The target is ADP-ribosylation/crystallin J1 from Herpetosiphon.

Target sequence: MNNNTPASSQICPICNQPVQPMPRYPRYVCVDCRALAVDQHGRQVEFFNTGFLGTGCAGSYRDDQSDYPSDQCWINGQRCTAREARFGGIVIEVAAHE

Starting nanobody binder, numbered sequentially along the chain: QVQLQESGGGLVQAGGSLRLSCAASGRTSSIYAMGWFRQAPGKEREFVAAIWIGHNYKKYVDSVKGRFTISRDNSKNTVYLEMNSLKPEDTAVYYCGALDLRGPYTPDATRKYYWGQGTQVTVSS

Predicted structure:
């Protein structure tokens, strides 16, 4: 007997491409879009896990790997927040508009 | 599977120096960070220092800052801990650890840890 179950789907809020559904992170951006992250002046940034046995997230500038002491970034003009996801990795989500 | 081999431990007088090495072998391409932990008899394991692979980021426990330096040789998958100004309270078994973080940007990201066998450091007064 073949049961059809509707598949959950989710898209990257920047580029609208399909992503792995993550209900806890409904606005997370895909890997390609997060590579475009910049600070408020257009300088490229990245975020990485800093918790060897625990949790942690830090930012750095891509061009010289100096410290970027913020969890905020912009991707195609959209403000985003970086954080460590509950079960791994670093996710970047588009911020809710105020 | 990742294997870690420590070396460089030994007996040294207070004020002396030692250099610990940790060589990683096996499937090392997803190793995200490597570091050192230590455990004295009857005490819990303590974080000492770590270096994040591919990032300009290092961490040290406060009690070793300015005395210990962690570094990496990319060509040999080897991490070093230079220990200077050693004190009797630095006496412990030092363990190398590696964090294998796979899929760090996906919902199925996983953490796996590898540990070496440990190397004894003894600092006599």
């Amino acid at each position: 007997m073949n049961n059809n179950t509707p598949a959950s789907s989710q898209i990257c809020p920047i580029c609208n491409q399909p992503v792995q559904p993550m209900p806890r992170y409904p606005r997370y951006v895909c890997v390609d879009c997060r590579a475009l992250a910049v600070d408020q002046h257009g300088r490229q940034v990245e975020f990485f896990n800093t918790g060897f046995l625990g949790t942690g997230c830090a930012g750095s500038y891509r061009d010289d790997q100096s410290d970027y002491p913020s969890d905020q970034c912009w991707i195609n003009g959209q403000r985003c927040t970086a954080r460590e996801a509950r079960f791994g990795g670093i996710v970047i989500e588009v911020a809710a508009h105020e | 599977q990742v294997q870690l081999q420590e070396s460089g431990g030994g007996l040294v007088q207070a004020g002396g120096s030692l250099r610990l090495s940790c060589a990683a072998s096996g499937r090392t391409s997803s190793i995200y960070a490597m570091g050192w932990f230590r455990q004295a008899p009857g005490k819990e394991r303590e974080f000492v220092a770590a270096i994040w692979i591919g990032h300009n980021y290092k961490k040290y426990v406060d009690s070793v800052k300015g005395r210990f330096t962690i570094s990496r040789d990319n060509s040999k998958n080897t991490v070093y801990l230079e220990m200077n100004s050693l004190k009797p309270e630095d006496t412990a078994v030092y363990y190398c650890g590696a964090l294998d973080l796979r899929g760090p940007y996906t919902p199925d990201a996983t953490r796996k840890y590898y540990w070496g066998q440990g190397t004894q450091v003894t600092v006599s007064s």

Every outcome here is a prediction drawn from computed models of the target and binder together, and neither structures nor binding have been measured.

## Round 1: A33S and G97N

What happens when two small binder residues turn polar? A33 in CDR1 rests against the target's F52, and G97 in CDR3 just grazes the same ring. With A33S and G97N, the design scores far below the starting sequence, which remains the template, the best design so far. The model cannot place this variant reliably. Polar groups may be unwelcome beside the ring, or asparagine may crowd the space glycine left open.

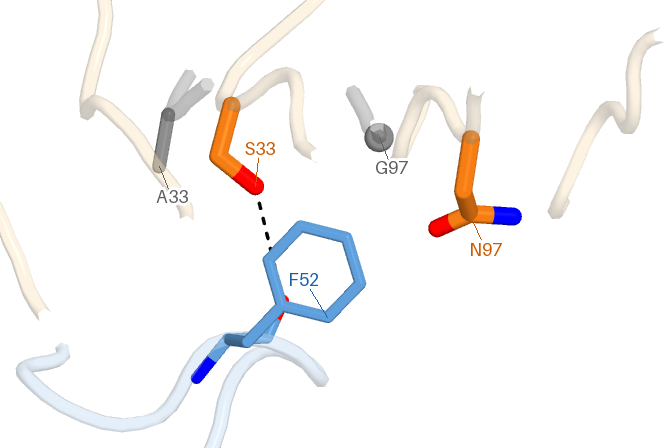
A33S and G97N beside the target's F52, with old side chains in gray, new ones in orange and target residues in blue. Here and below, any dashes link polar atoms that lie close in one sampled model; the text follows the consensus of the predictions, so the two can differ.

## Round 2: L101N and R111Q

Can CDR3 trade a leucine and an arginine for neutral amides? The binder's L101 lies against the target's N49, while its R111 hydrogen-bonds to the target backbone at G51 and G54 and forms a salt bridge with E84. L101N with R111Q scores below the template, and no trustworthy pose emerges. Losing a hydrophobic contact or a charge pair could each explain it.

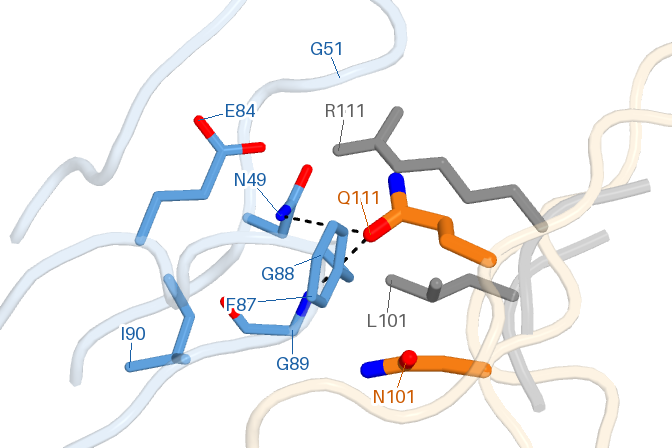
L101N and R111Q, with target residues including N49, G51 and E84.

## Round 3: L101V

Does a shorter hydrophobic side chain serve at binder position 101? L101V alone replaces the leucine that touches the target's N49. It scores below the template. Valine makes no lasting contact with the target, although the binder's R111 picks up a hydrogen bond to N49. Greasiness alone seems insufficient here, and leucine's reach probably matters.

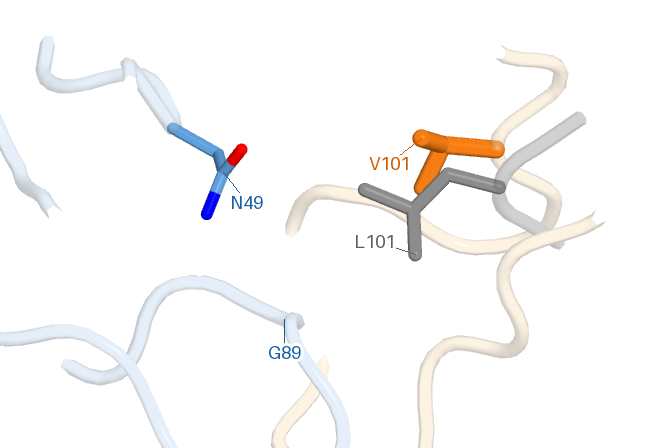
L101V with the target's N49 and G89.

## Round 4: P104N and P107A

What do these CDR3 prolines contribute? The binder's P104 makes a backbone-to-backbone hydrogen bond with the target's I90, and its P107 leans on the target's M22. P104N with P107A scores about level with the template, so neither is kept. N104 preserves the I90 bond and adds one to the target's N49, while A107 touches the target's M22 and Y25. The original contacts apparently do not require proline, though gains could be masking a cost in loop rigidity.

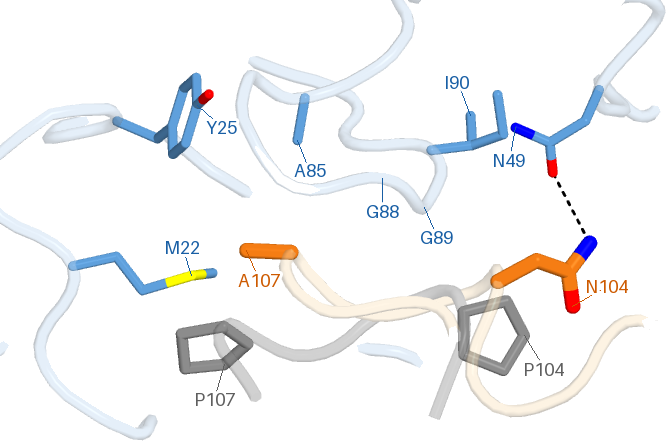
P104N and P107A, with target residues including M22, Y25, N49 and I90.

## Round 5: N56R and Y105N

How about a longer side chain in CDR2 and a smaller one in CDR3? The binder's N56 sits against the target's Q65 and hydrogen-bonds to it through its own backbone, while the binder's Y105 lies along the target's R34. N56R with Y105N scores above the template and takes its place.

R56 still touches Q65 and now hydrogen-bonds to the backbone of the target's D64. N105 stays against R34 and adds a bond to it from its own backbone. Arginine's reach may help, as may a closer approach by CDR3 without the tyrosine ring, but this round cannot divide the credit.

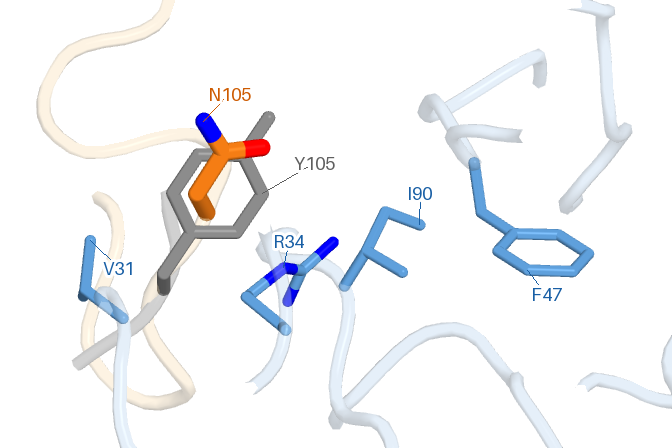
Y105N with the target's V31, R34, F47 and I90.

## Round 6: L99R

Could a long, charged side chain work beside the target's F52? L99R replaces a CDR3 leucine that presses against that ring. The variant scores below the template. R99 still touches F52 and hydrogen-bonds to the target's N49, but farther along the loop the binder's N105 loses its backbone bond to R34, and its P107 and D108 leave M22. New polar contacts seem not to repay a shifted loop and a charge beside a hydrophobic ring.

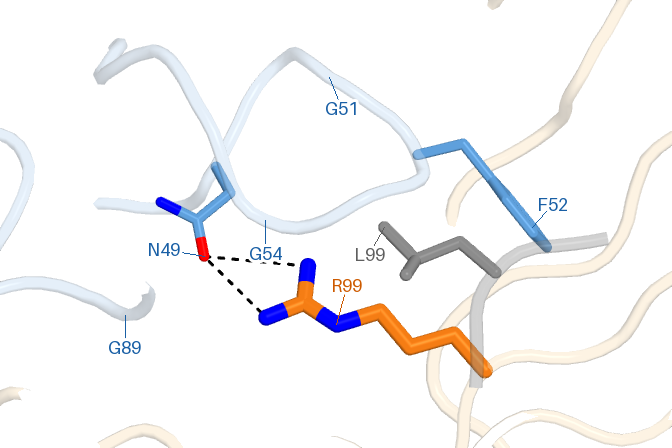
L99R, with target residues including N49, G51 and F52.

## Round 7: R56T and Y57G

What if neighbouring CDR2 side chains both shrink? The binder's R56 contacts the target's D64 and Q65, and its Y57 covers the target's F48 and T50. R56T with Y57G scores far below the template, with no dependable binding pose. Glycine removes a whole aromatic surface and loosens the backbone, which is a plausible cause, though threonine's shorter reach may contribute too.

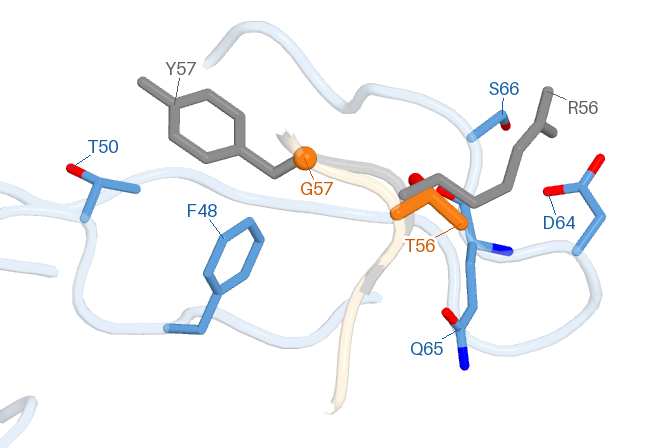
R56T and Y57G laid onto the template's pose, with the target's F48, T50, D64, Q65 and S66.

## Round 8: L101N

How does L101N fare by itself, in the current template? The binder's leucine again starts out against the target's N49. This mutation scores far below the template. Asparagine only brushes N49, and the binder's D108 loses touch with the target's M22. Together with the valine result, this suggests that the position needs leucine's length and nonpolar surface, even though its partner on the target is polar.

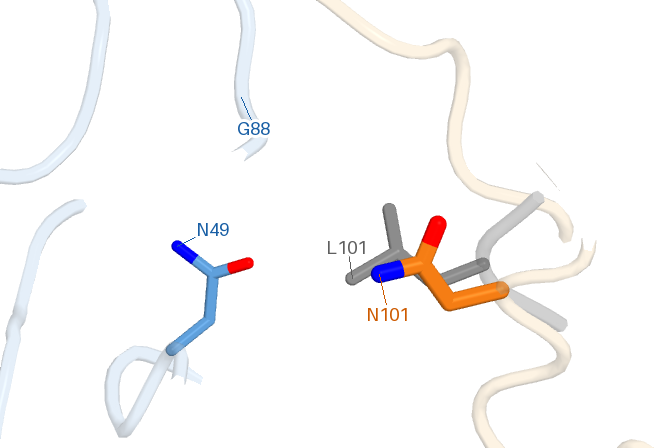
L101N with the target's N49 and G88.

## Round 9: R102K

Does it matter which positive residue occupies binder position 102? R102K changes a CDR3 arginine that has no consistent contact with the target. It scores roughly even with the template and is not carried forward. Lysine also stays clear of the target, as one might expect of a conservative swap away from the interface.

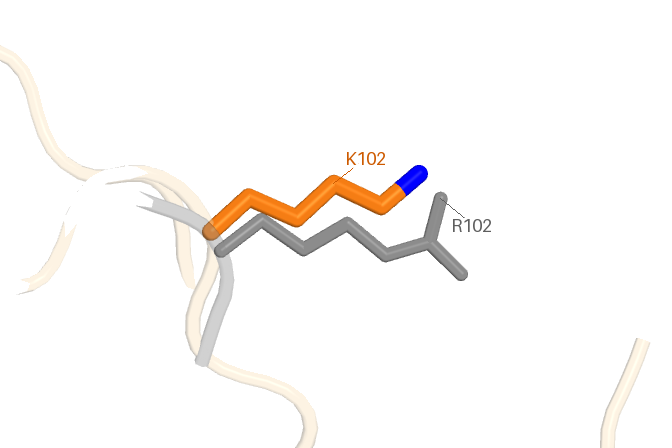
R102K, with no target residue close enough to be drawn.

## Round 10: W52H

Can a smaller ring stand in for the CDR2 tryptophan? The binder's W52 spans the target's F48, T50 and F52 and hydrogen-bonds to the backbone of N49. W52H scores far below the template. Histidine keeps the hydrogen bond and the F48 contact but no longer reaches T50 or F52. The binder's A33 also loses F52, and its Y113 loses its backbone bond to F52 and its contact with L53. Tryptophan's broad face therefore seems to matter beyond the bond it donates.

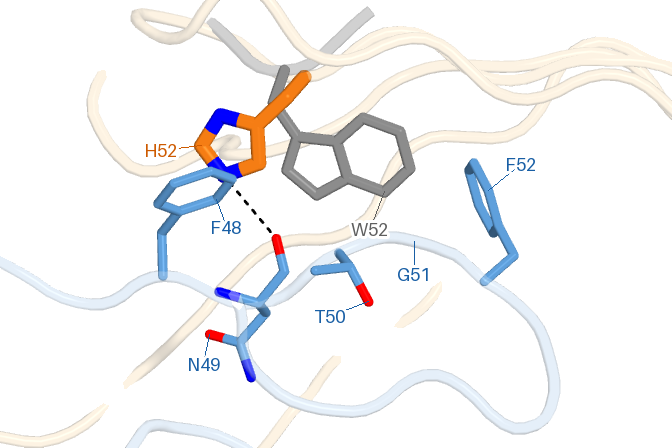
W52H with the target's F48, N49, T50, G51 and F52.

## Round 11: Y32H and A98P

What comes of a histidine in CDR1 and a proline at the base of CDR3? The binder's Y32 touches the target's N49 and hydrogen-bonds to its backbone, while the binder's A98 is only marginally in contact with the target's F52. Y32H with A98P scores far below the template, and the model finds no convincing pose. Histidine may be too short, or proline may distort the strand leading into CDR3.

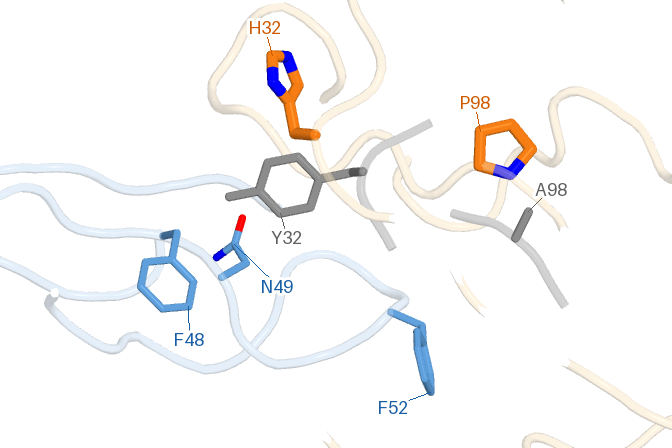
Y32H and A98P with the target's F48, N49 and F52.

## Round 12: R56K and Y113D

How does the binder respond to lysine at 56 and aspartate at 113? Its R56 meets the target's D64 and Q65. Its Y113, in CDR3, lies against the target's F52 and L53 and hydrogen-bonds to the F52 backbone. R56K with Y113D scores far below the template, leaving the pose uncertain. Putting a negative charge next to hydrophobic side chains is the likelier culprit, but neither mutation is tested alone.

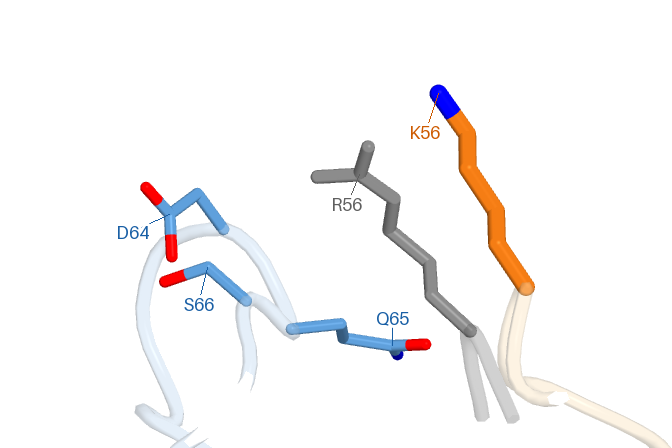
R56K laid onto the template's pose, with the target's D64, Q65 and S66.

## Round 13: D108F

What does an aromatic ring do in place of a CDR3 aspartate? The binder's D108 rests against the target's M22. D108F scores above the template and becomes the new one. F108 keeps the M22 contact and extends to the target's Q20, while the binder's P107 gives up contact with Y25. Methionine's nonpolar side chain probably suits a phenyl ring better than a carboxylate, which is costly to shield from water.

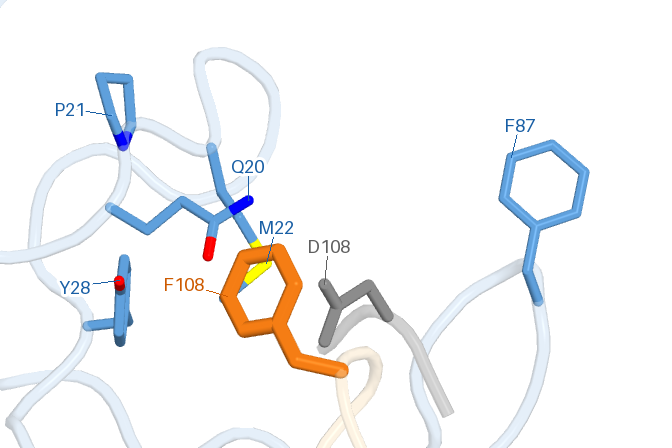
D108F, with target residues including Q20, M22 and Y28.

## Round 14: N105Y

What if binder position 105 returns to tyrosine? In the current template, N105 hydrogen-bonds to the target's N49, and its backbone bonds to the target's R34 and I90. N105Y scores far below the template. Tyrosine lies along R34 and keeps that backbone bond, but loses the N49 bond, and the link to I90 passes to the binder's P104. In this background, at least, asparagine seems to seat the loop better, which hints that it helped in round 5.

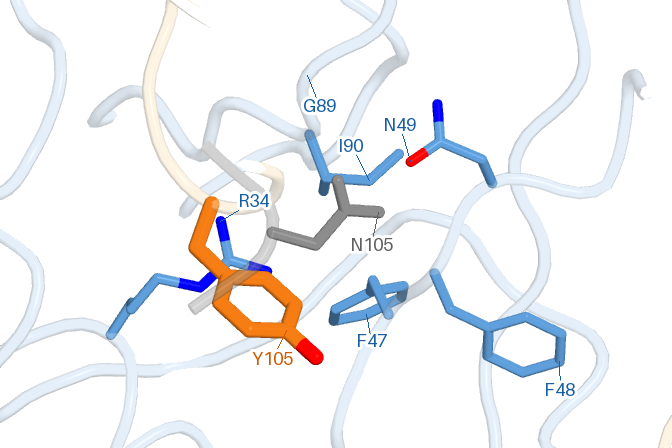
N105Y, with target residues including R34, N49 and I90.

## Round 15: N105H

Is a smaller, more polar ring a different matter? N105H replaces the same binder asparagine, which links the target's R34, N49 and I90. It also scores far below the template. Histidine holds on to R34 but bonds to neither N49 nor I90, and the binder's P104 and T106 lose their contacts with V31 and R34, respectively. Hydrogen-bonding ability seems not to be enough without the right shape.

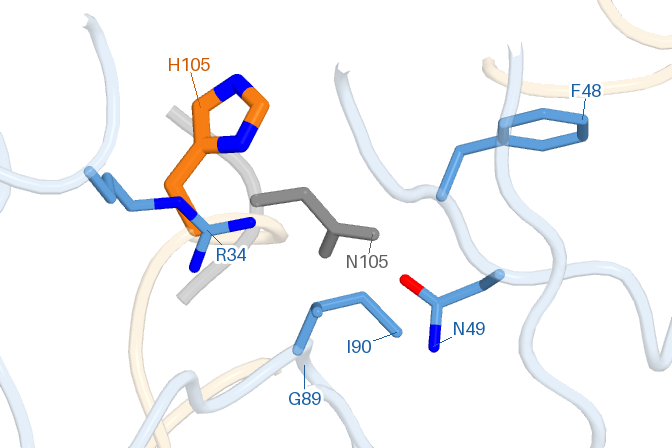
N105H, with target residues including R34, N49 and I90.

## Round 16: N105T

What about a small polar residue with no ring? N105T puts threonine in place of the binder's bridge between the target's R34, N49 and I90. It scores below the template, though less steeply than the rings do. Threonine likewise keeps only R34, so bulk cannot be the whole story, and asparagine's particular geometry probably counts. The contacts closely resemble histidine's and do not explain the milder drop.

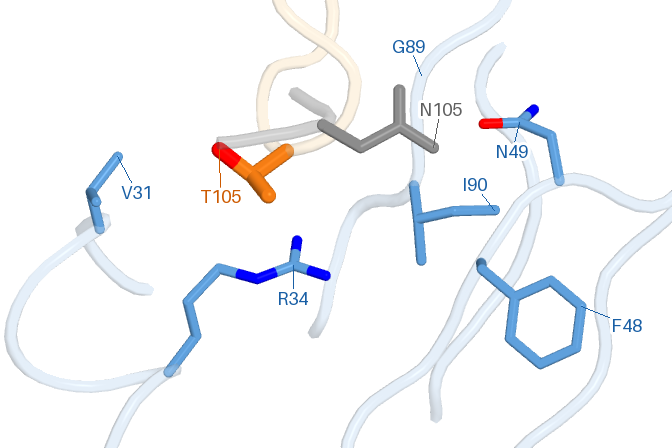
N105T, with target residues including V31, R34, N49 and I90.

## Round 17: A33T and R56Y

Is there room for threonine in CDR1 and tyrosine in CDR2? The binder's A33 touches the target's F52, and its R56 hydrogen-bonds to the target backbone at D64 and Q65. A33T with R56Y scores below the template. T33 still touches F52, but the binder's L99 no longer does. Y56 rests on Q65 without arginine's hydrogen bonds. Crowding around F52 or the missing bonds could be responsible.

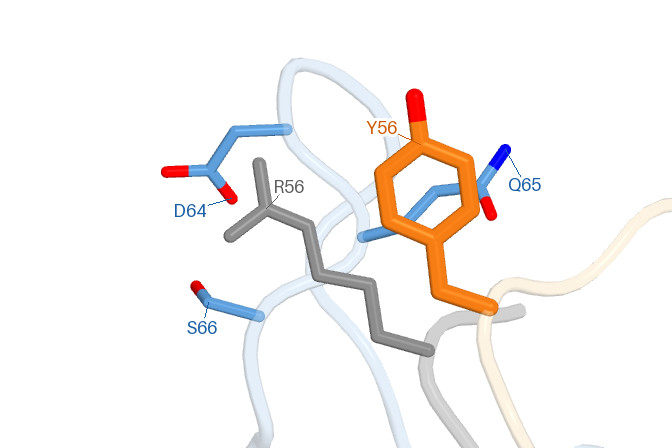
R56Y with the target's D64, Q65 and S66.

## Round 18: N105D and T106G

How does an acid at 105 behave with a glycine next door? The binder's N105 bonds to the target's R34, N49 and I90, and its T106 leans on R34. N105D with T106G scores on a par with the template, which stays unchanged. D105 loses the N49 bond but forms a salt bridge with R34, and G106 takes over the backbone bond to I90. Aspartate's asparagine-like shape and its charge may offset the loss, though glycine's flexibility could be just as important.

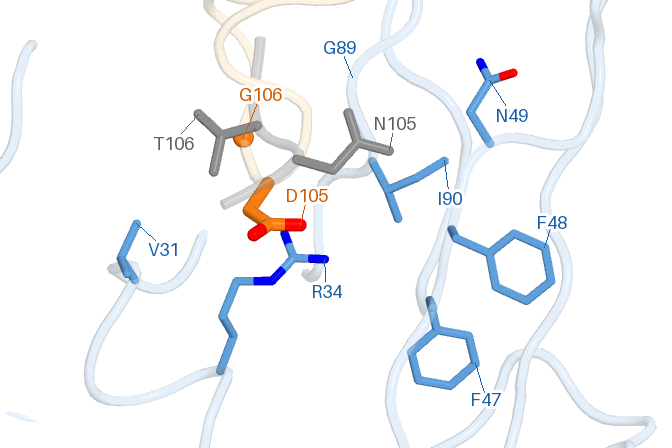
N105D and T106G, with target residues including R34, N49 and I90.

## What this target wants

The best design overall comes from round 13 and carries N56R, Y105N and D108F. It scores far above the starting nanobody, and its predicted interface is of moderate confidence.

Final sequence: QVQLQESGGGLVQAGGSLRLSCAASGRTSSIYAMGWFRQAPGKEREFVAAIWIGHRYKKYVDSVKGRFTISRDNSKNTVYLEMNSLKPEDTAVYYCGALDLRGPNTPFATRKYYWGQGTQVTVSS

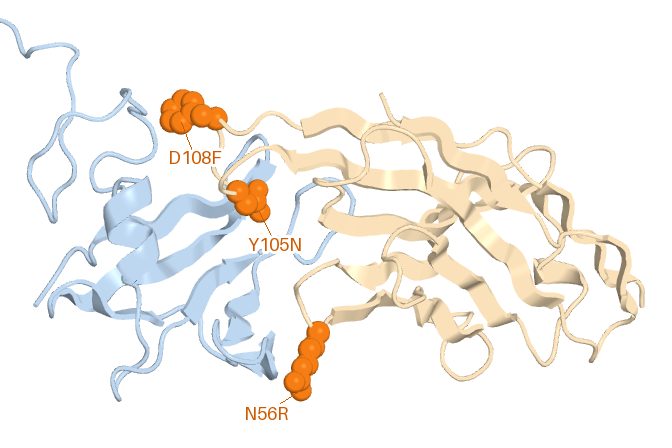
The whole final complex, with the target in pale blue, the binder in pale orange and the side chains that differ from the start as orange spheres.

The predictions favor a hydrophobic, aromatic cradle for the target's stretch from F48 to L53. The binder's A33, F37, F47, A50, W52, L99 and Y113 gather around the target's F52, while Y57 helps cover F48 and T50. Keep the large ring at binder position 52 and leucine at 99. Leucine is also favored at 101, even though it is not a steady contact in the final model.

Around that core, the models prefer a hydrophobic ring at binder position 108, facing the target's Q20 and M22. At 105 they favor asparagine, linking the target's R34, N49 and I90, with aspartate comparable when glycine follows it. Arginine at 56 reaches the target backbone at D64, though its contribution is never isolated. Binder positions 102, 104 and 107 appear to tolerate the swaps tried.

The predictions argue against rings or threonine at binder position 105 and against shorter side chains at 101. They also discourage shrinking the binder's aromatic residues or adding polar and charged groups around the target's F52, although much of that evidence comes from paired mutations.